Biochemist: Our target is the probable ribonuclease VapC32 from Pseudomonadota.

Target sequence: MMLVDSAIWIDHFDGRNTSLQPLLEQDGVLTHPLVITEIALGNLPQRDSTLQILQNLPHIEEASHAEALALLHSQRLDGSGIGCVDLHLLCAVKRRPGTRLWTRDRKLNKAATAMGLAGHPAAA

Starting antibody Fv: VH: QVQLQQSGAEVMKPGASVKISCKGTGYDFDMGSMEWVKQRPGHGLERIGEIDLLWDVTNYNEKFRGKATFTADKSSKTAYMQLSSLTSEDSAVYYCARGADDNPAMSYWGQGTSVTVSS VL: DVLMTQTPLSLPVSLGDQASISCRSSQSPVDFLIIPYVEWYLQKPGQSPKLLIYKNSNRASGVPDRFSGSGSGTDFTLKISRVEAEDLGVYYCFQYYLGKGTFGGGTKLEIK

Structure prediction before any mutation:
């Protein structure tokens, strides 16, 4: 299963993503409350139904703030340029074996790759 | 400043293959997609497809599946399009193009590469 | 693939006129959670295309406010409120949908 970040969702809404739709049809998508919140802060197509559908997708188990701070320290992510949401997504994915983070943000992807957590549904 | 510099004009025989390069500078090359566009003389623009430079994932418009092949060399910041089994229908100007960081619409275009297929 | 039908093919104008270009998509916007936005491009003679409008109505950086895009569903319009000489060239609409992208056939904006 794949945790999908907000930028990938936005690309999908804009018709610019090709791989999310097949992954959704295979029940391969996990979401996160912070990803839903980031999406909700933007402009959405059919806002109420979109948010309801996102909220009904399977959720990855959230890490605590303490767990996220511990990951920040242990992986030396200070000054890496990732944000608070990014840190929580990394932490959540790290806690769940077999799950990867799909992002197009360079700094988040670099951190996820270094931890062996980055993925893409069409990549080998 | 974002710049896309394409390789020079090519004159090819029918049945040959050609490889066009597009070197990107002034941005993070590995992030985002490179688009490829065809324009035949007297015709409009025709999108060929794209390569996602982060993951090397390709998407081709159906007409060009099997005709065009996209690759990239991240160390040289260069995207490539190979056209196979050339015919007179492949005689055109070919553009590379890409979006900005926050906008996938094609904000930046190469200067174009002319390919002429003649017997 | 999506078909983009663009009209007119040629649009002769006088400088200072309003111009209007139409684009119709064969794509229905009924797919799950997707808005099939339209982009508009201008190609001047001897030049590469230039992005004018994205997401139906947003002007790209450096595009004058005399350019406006509108539309939804399958019908989209580009308007130029006062045509200037630098606006002459061929206009293309474009739609990207599920990995496929299609340009309209083009509209040549030229002096009467």
């Amino acid at each position: 299963m794949m945790l999908v970040d907000s930028a990938i969702w936005i690309d999908h809404f804009d018709g610019r993503n090709t791989s999310l739709q097949p992954l959704l049809e295979q029940d391969g998508v996990l979401t996160h409350p912070l990803v839903i919140t980031e999406i909700a802060l933007g402009n959405l197509p059919q806002r109420d139904s979109t948010l309801q559908i996102l909220q009904n997708l399977p959720h990855i188990e959230e890490a605590s703030h303490a767990e996220a701070l511990a990951l920040l320290h242990s992986q030396r992510l200070d000054g890496s340029g990732i944000g608070c949401v990014d840190l929580h997504l990394l932490c959540a994915v790290k806690r769940r074996p077999g799950t990867r983070l799909w992002t197009r943000d360079r700094k988040l992807n670099k951190a996820a790759t270094a931890m062996g957590l980055a993925g893409h549904p069409a990549a080998a | 400043q974002v710049q896309l510099q394409q390789s020079g004009a090519e004159v090819m025989k029918p049945g040959a293959s050609v490889k066009i390069s597009c070197k990107g500078t002034g941005y993070d090359f590995d992030m985002g997609s490179m688009e490829w566009v065809k324009q035949r003389p007297g015709h409009g623009l025709e999108r060929i497809g794209e390569i996602d430079l982060l993951w090397d994932v390709t998407n081709y418009n159906e007409k060009f599946r099997g005709k065009a092949t996209f690759t990239a060399d991240k160390s040289s910041k260069t995207a490539y399009m190979q056209l196979s089994s050339l015919t007179s229908e492949d005689s055109a100007v070919y553009y590379c193009a890409r979006g900005a960081d926050d906008n996938p619409a094609m904000s930046y275009w190469g200067q174009g590469t002319s390919v002429t297929v003649s017997s | 693939d999506v078909l983009m039908t663009q009209t007119p093919l040629s649009l002769p104008v006088s400088l200072g006129d309003q111009a209007s270009i139409s684009c119709r998509s064969s794509q229905s916007p009924v797919d799950f959670l997707i808005i099939p936005y339209v982009e508009w491009y201008l190609q001047k003679p001897g030049q590469s295309p230039k992005l004018l409008i994205y997401k139906n109505s947003n002007r790209a950086s450096g595009v004058p406010d005399r350019f406006s895009g509108s539309g939804s569903g399958t019908d989209f319009t580009l308007k130029i409120s006062r045509v200037e000489a630098e606006d002459l060239g061929v206009y293309y609409c474009f739609q990207y949908y599920l990995g496929k992208g299609t340009f309209g056939g083009g509209t040549k904006l030229e002096i009467k």

Where is the site?

Structural biologist: It centres on target H12 to T18, flanked by patches around P45, I53, R106 and H120. Numbering is sequential along each chain, not by antibody convention. Every structure and outcome here is predicted, not measured.

Biochemist: I'm tempted to drop heavy-chain W55L + light-chain Y97F. Would I miss a better binder?

Structural biologist: No, predicted binding falls sharply. Heavy-chain W55 originally rests against target A118, G119 and H120, while light-chain Y97 grazes G15. Leucine may cover too little surface, but the variant has no reliable placement and neither swap is isolated.

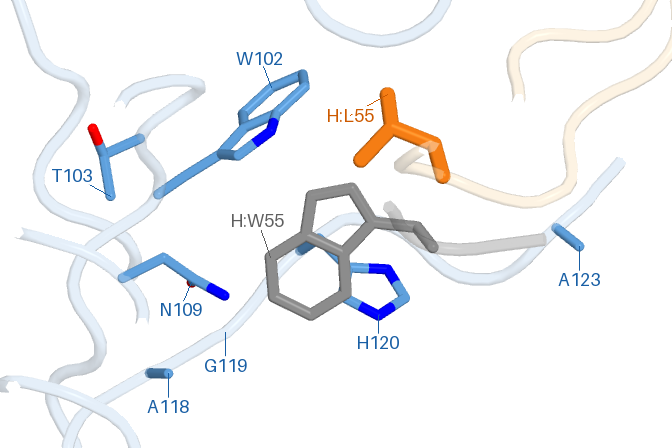
Heavy-chain W55L near target A118, G119 and H120, with the old side chain gray, the new orange and the target blue. These views use one predicted model apiece and draw its polar contacts as dashes; only those that persist from model to model count as bonds in the text.

Biochemist: Is heavy-chain L54F + light-chain Y96M worse than the start?

Structural biologist: No, it's predicted to be better and becomes the working design. Leucine touches target N109; phenylalanine adds R104 and R106, plausibly because aromatic rings pack well against arginine. Methionine keeps tyrosine's contacts with target G15 and R16. Either swap could be responsible.

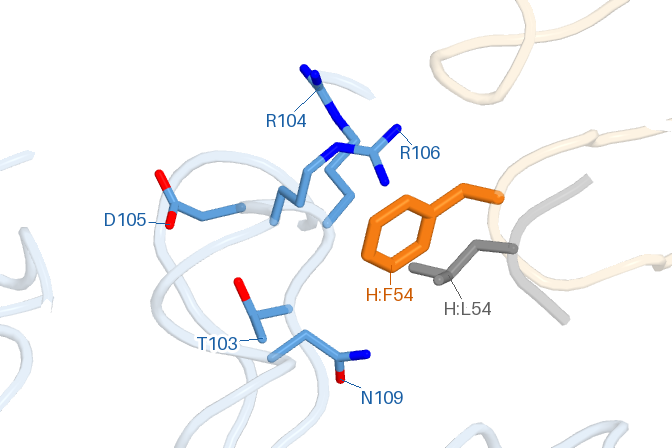
Heavy-chain L54F near target R104, R106 and N109.

Biochemist: Does light-chain I34F + L98P strengthen the hold?

Structural biologist: No, modelled binding gets far weaker. Beforehand, light-chain I34 touches target H12, and light-chain L98 forms a backbone hydrogen bond with target G15. Proline, rigid and lacking an amide hydrogen, might disrupt that pairing, though no dependable structure emerges to check.

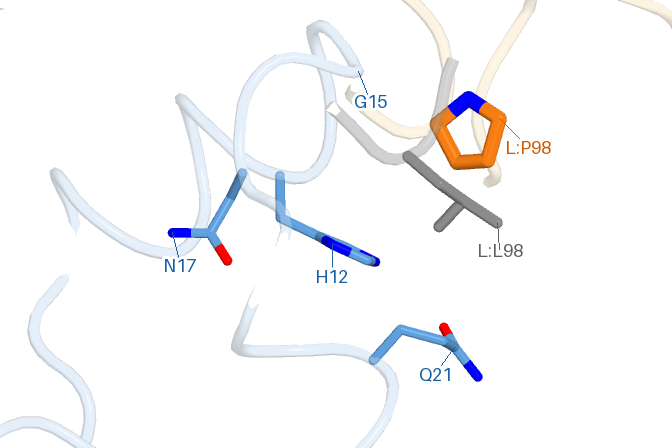
Light-chain L98P overlaid on the earlier pose, near target G15 and Q21.

Biochemist: Would ordering light-chain I35D give me a better binder?

Structural biologist: No, an equivalent one by prediction, so isoleucine stays. Aspartate loses packing against target F13 and P45 but keeps the backbone bond to F13, while light-chain Y97 gains one to target G15, perhaps compensating.

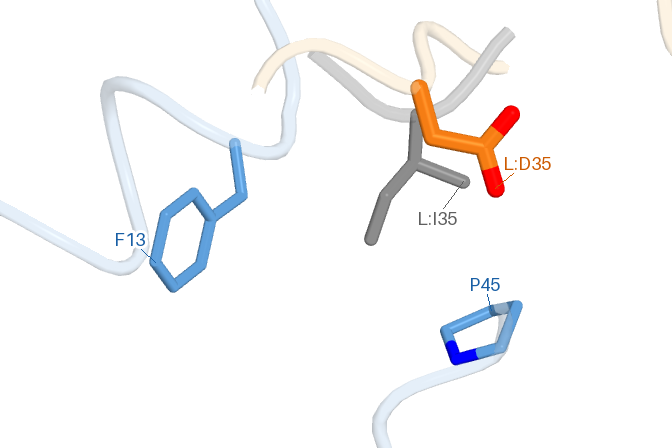
Light-chain I35D near target F13 and P45.

Biochemist: Would I miss anything by dropping heavy-chain N59P + light-chain K55E?

Structural biologist: No, expected binding declines steeply, leaving no trustworthy pose. The asparagine hydrogen-bonds to target T18, and the lysine forms a salt bridge with target D14. Proline removes the first side chain's polar group, and glutamate probably repels D14.

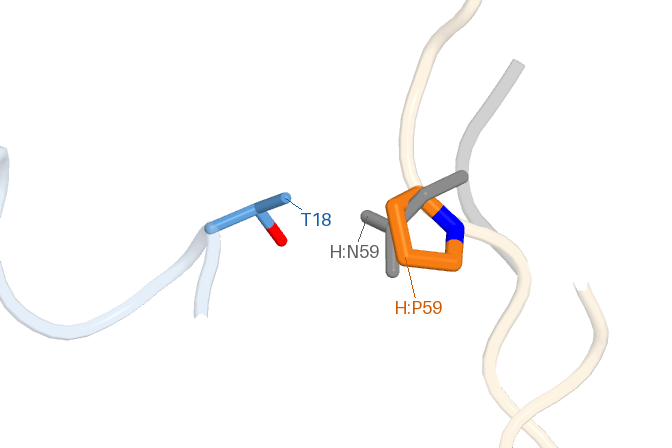
Heavy-chain N59P near target T18.

Biochemist: Is heavy-chain W55R worse than the working design?

Structural biologist: Yes, far worse in the prediction. Tryptophan lies against target W102, N109, G119 and H120 and hydrogen-bonds to T103's backbone. The arginine variant cannot be placed confidently; a flexible, charged side chain seems a poor substitute for that broad ring.

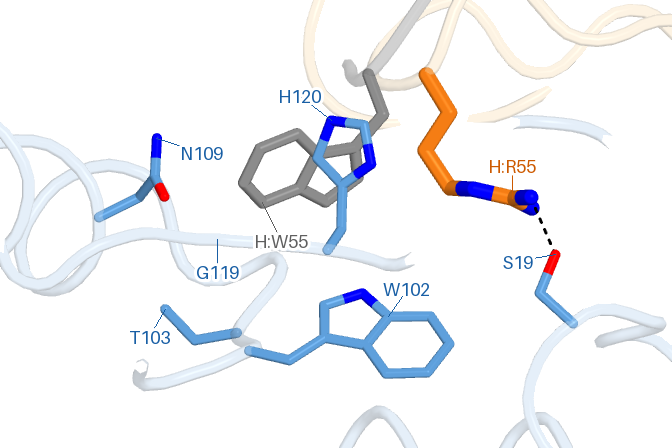
Heavy-chain W55R near target W102, T103 and H120.

Biochemist: Does heavy-chain S33N tighten the grip?

Structural biologist: Yes, predicted binding strengthens, and we carry it forward. Neither residue touches the target consistently, so the effect may be indirect. Elsewhere, light-chain G99 gains a backbone bond to target N17, while heavy-chain F54 leaves target R104 and R106.

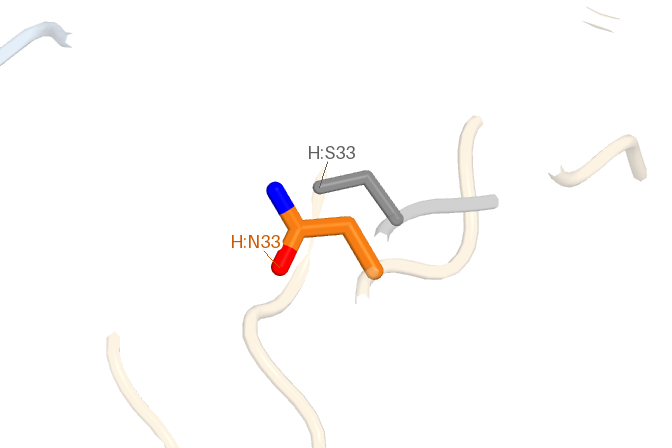
Heavy-chain S33N, with no target residue close enough to draw.

Biochemist: Would heavy-chain E50L + light-chain L33I be a better order?

Structural biologist: No, it's computed to bind far worse. Heavy-chain position 50 only brushes target R16 and T18 either way. The isoleucine adds target W9, T50 and L54 to F13 and I53, but heavy-chain V57 loses target H120 and A122. More local packing evidently needn't improve the whole interface.

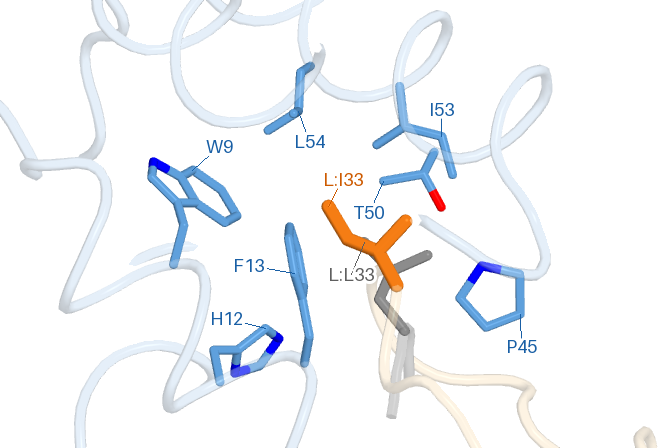
Light-chain L33I near target W9, F13 and I53.

Biochemist: If I skip heavy-chain W55F, do I lose a better binder?

Structural biologist: No, predicted binding is about the same, so tryptophan stays. Phenylalanine keeps target H120 and trades N109, A118 and G119 for W102 and R104. A smaller aromatic ring apparently suffices in this background.

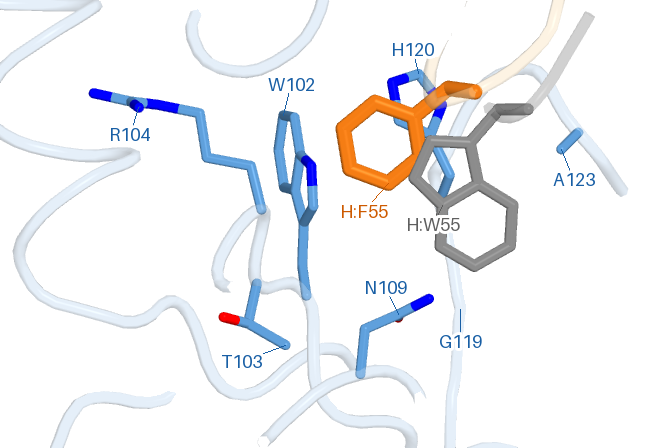
Heavy-chain W55F near target W102, R104 and H120.

Biochemist: Is light-chain I35E worse than the working design?

Structural biologist: Yes, it's modelled as worse. Glutamate keeps the backbone bond to target F13 and contact with P45, but stops packing against F13. Heavy-chain E35 also loses its salt bridge to target R16. Since aspartate is tolerated in the earlier round, charge alone is an unconvincing explanation.

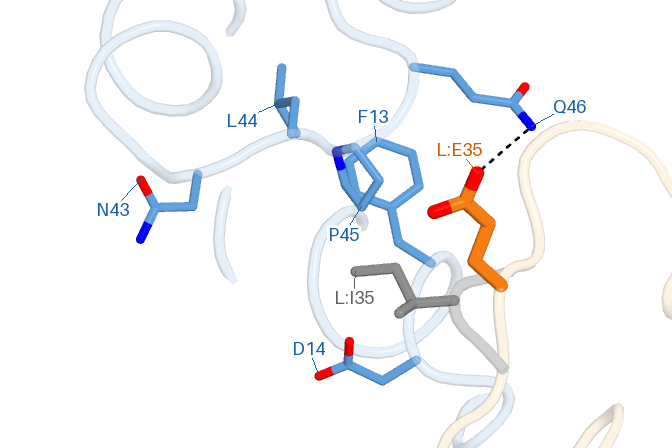
Light-chain I35E near target F13, D14 and P45.

Biochemist: Does heavy-chain A105G strengthen binding?

Structural biologist: No, it's predicted to weaken it. Both residues merely skim target R16, though light-chain G99 loses its bond to target N17. Glycine may loosen the loop; the local contacts don't explain the decline.

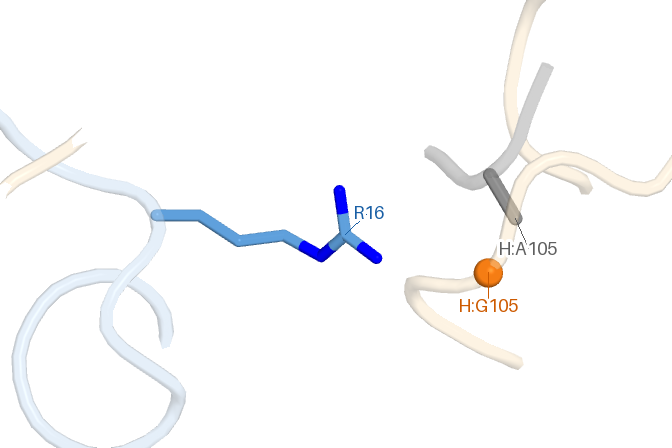
Heavy-chain A105G near target R16.

Biochemist: Would ordering light-chain Y97D + G99R improve on what I have?

Structural biologist: No, expect a far worse binder. Aspartate, like tyrosine, hardly reaches target G15. Arginine touches target T18 but forfeits glycine's backbone bonds to G15 and N17, and light-chain L98 loses its G15 bond too. Added bulk may push the backbones apart.

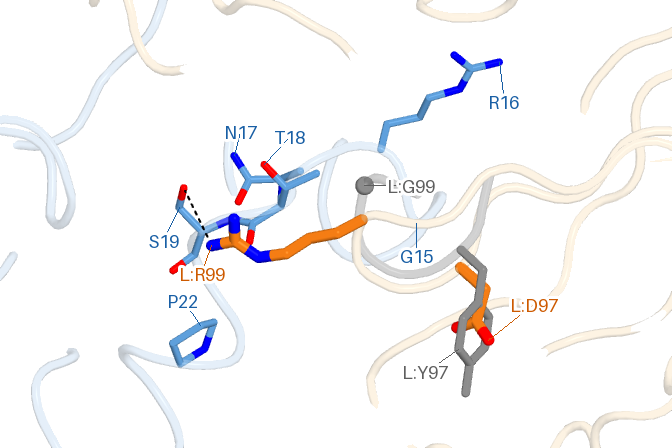
Light-chain Y97D + G99R near target G15, N17 and T18.

Biochemist: Would cutting light-chain I35V + Y37V cost me a better binder?

Structural biologist: Yes, predicted binding improves, so both join the working design. Light-chain V35 keeps the backbone bond to target F13, and its packing shifts from F13 and P45 to P45 and Q46. Light-chain V37 retains target D14 but loses tyrosine's hydrogen bond to N43. Heavy-chain M31 gains target R104 and N109, suggesting the smaller pair lets the antibody settle differently.

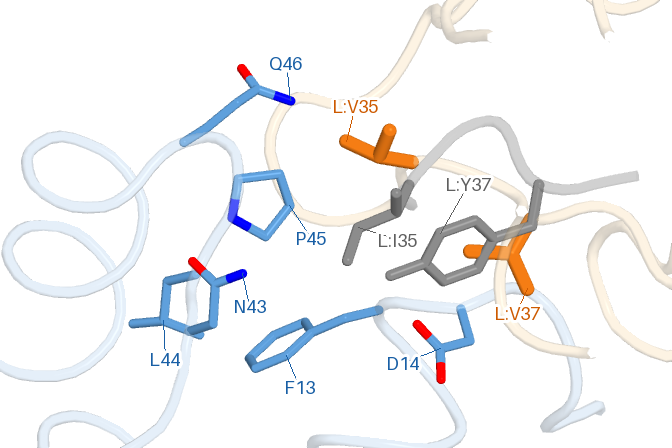
Light-chain I35V + Y37V near target F13, D14, P45 and Q46.

Biochemist: Is heavy-chain D30E + W55F worse than that?

Structural biologist: Yes, computed binding is worse. Neither acidic residue contacts the target steadily. Phenylalanine keeps target G119 and H120 but gives up A118 and A123, and heavy-chain M31 loses its new contacts. Ring size may matter here, though D30E could contribute.

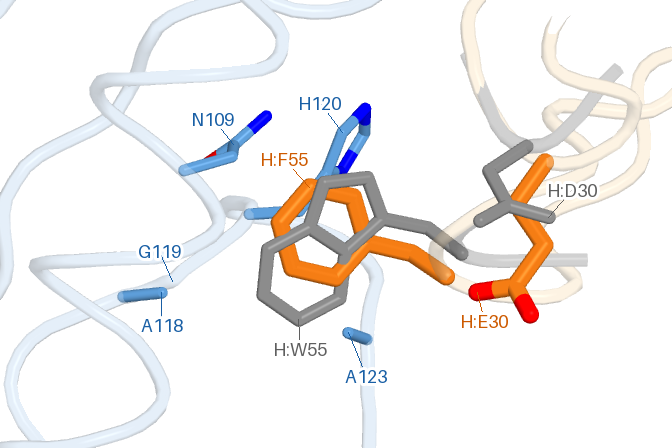
Heavy-chain D30E + W55F with target A118, H120 and A123.

Biochemist: Does heavy-chain W55F + light-chain I34V improve the hold?

Structural biologist: No, predicted binding gets much weaker. Phenylalanine again loses target A118 and A123, while valine keeps isoleucine's contact with H12. The losses resemble the previous round's, so they don't explain the steeper fall.

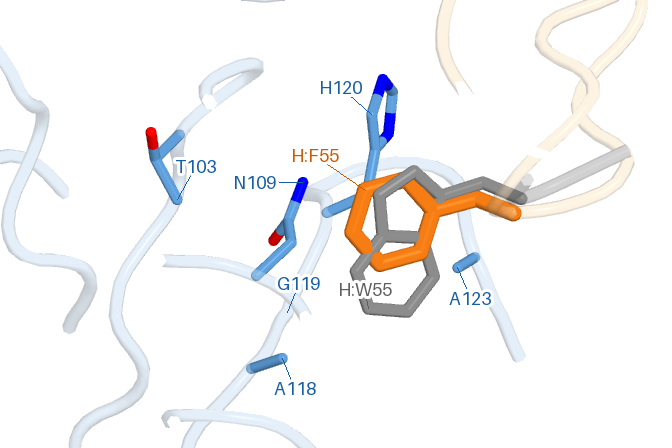
Heavy-chain W55F near target G119, H120 and A123.

Biochemist: Would ordering heavy-chain M31A get me a better binder?

Structural biologist: No, a worse one by prediction. Methionine spans target R104, R106 and N109, whereas alanine reaches only R106. A long, flexible side chain probably suits the arginines' hydrocarbon stems.

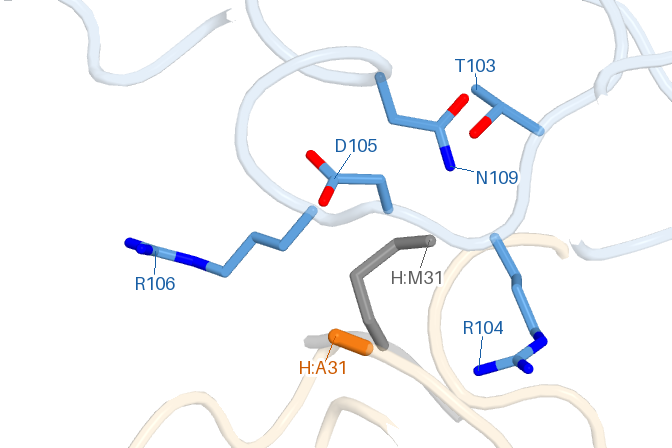
Heavy-chain M31A near target R104, R106 and N109.

Biochemist: Would I miss out by dropping light-chain I34V as a single swap?

Structural biologist: No, modelled binding declines. Valine still touches target H12, but heavy-chain M31 loses target R104 and N109, and light-chain V35 loses target Q46. Isoleucine's extra carbon may help seat the antibody. The larger fall alongside heavy-chain W55F suggests both swaps hurt in that pair.

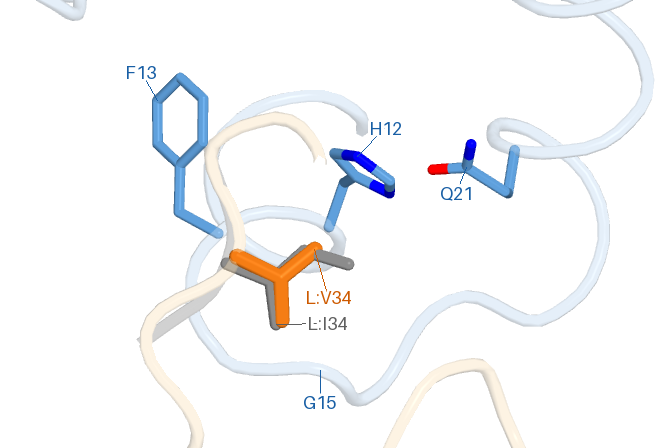
Light-chain I34V near target H12 and G15.

Biochemist: Which design comes out best?

Structural biologist: The one carrying heavy-chain S33N + L54F and light-chain I35V + Y37V + Y96M. It's predicted to bind far better than the start, with a confidently modelled interface.

Final sequence: VH: QVQLQQSGAEVMKPGASVKISCKGTGYDFDMGNMEWVKQRPGHGLERIGEIDLFWDVTNYNEKFRGKATFTADKSSKTAYMQLSSLTSEDSAVYYCARGADDNPAMSYWGQGTSVTVSS VL: DVLMTQTPLSLPVSLGDQASISCRSSQSPVDFLIVPVVEWYLQKPGQSPKLLIYKNSNRASGVPDRFSGSGSGTDFTLKISRVEAEDLGVYYCFQMYLGKGTFGGGTKLEIK

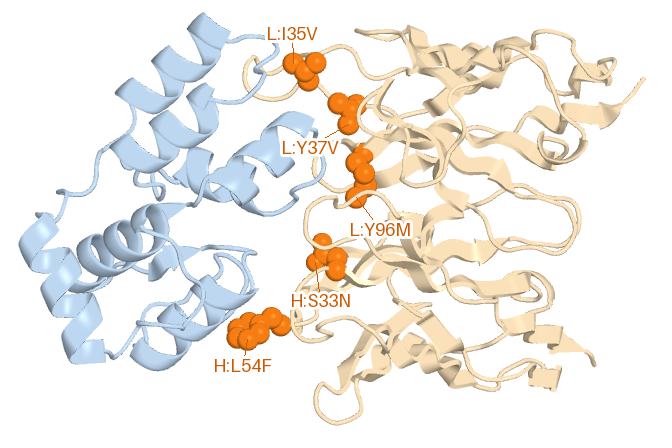
The whole final complex, target pale blue and binder pale orange, with changed side chains as orange spheres.

Biochemist: So what does this target want?

Structural biologist: The predictions favor backbone pairing from light-chain V35 to target F13, and from light-chain L98 and G99 to target G15. Complementary charges accompany it: heavy-chain E35 and light-chain E39 meet target R16, light-chain K55 meets target D14, and heavy-chain D28 meets target R106.

For packing, they favor an aromatic, preferably tryptophan, at heavy-chain 55 against target A118 to A123, long methionine at heavy-chain 31 across target R104 to N109, and isoleucine at light-chain 34 beside target H12. Heavy-chain N33 helps without steady contact. Heavy-chain F54 with light-chain M96, and the light-chain valines at 35 and 37, are supported only as pairs.

They disfavor arginine at heavy-chain 55, glycine at heavy-chain 105, glutamate at light-chain 35, and trimming heavy-chain M31 or light-chain I34. Paired swaps also caution against prolines at hydrogen-bonding positions, bulk at light-chain 99, and reversing the charge facing target D14.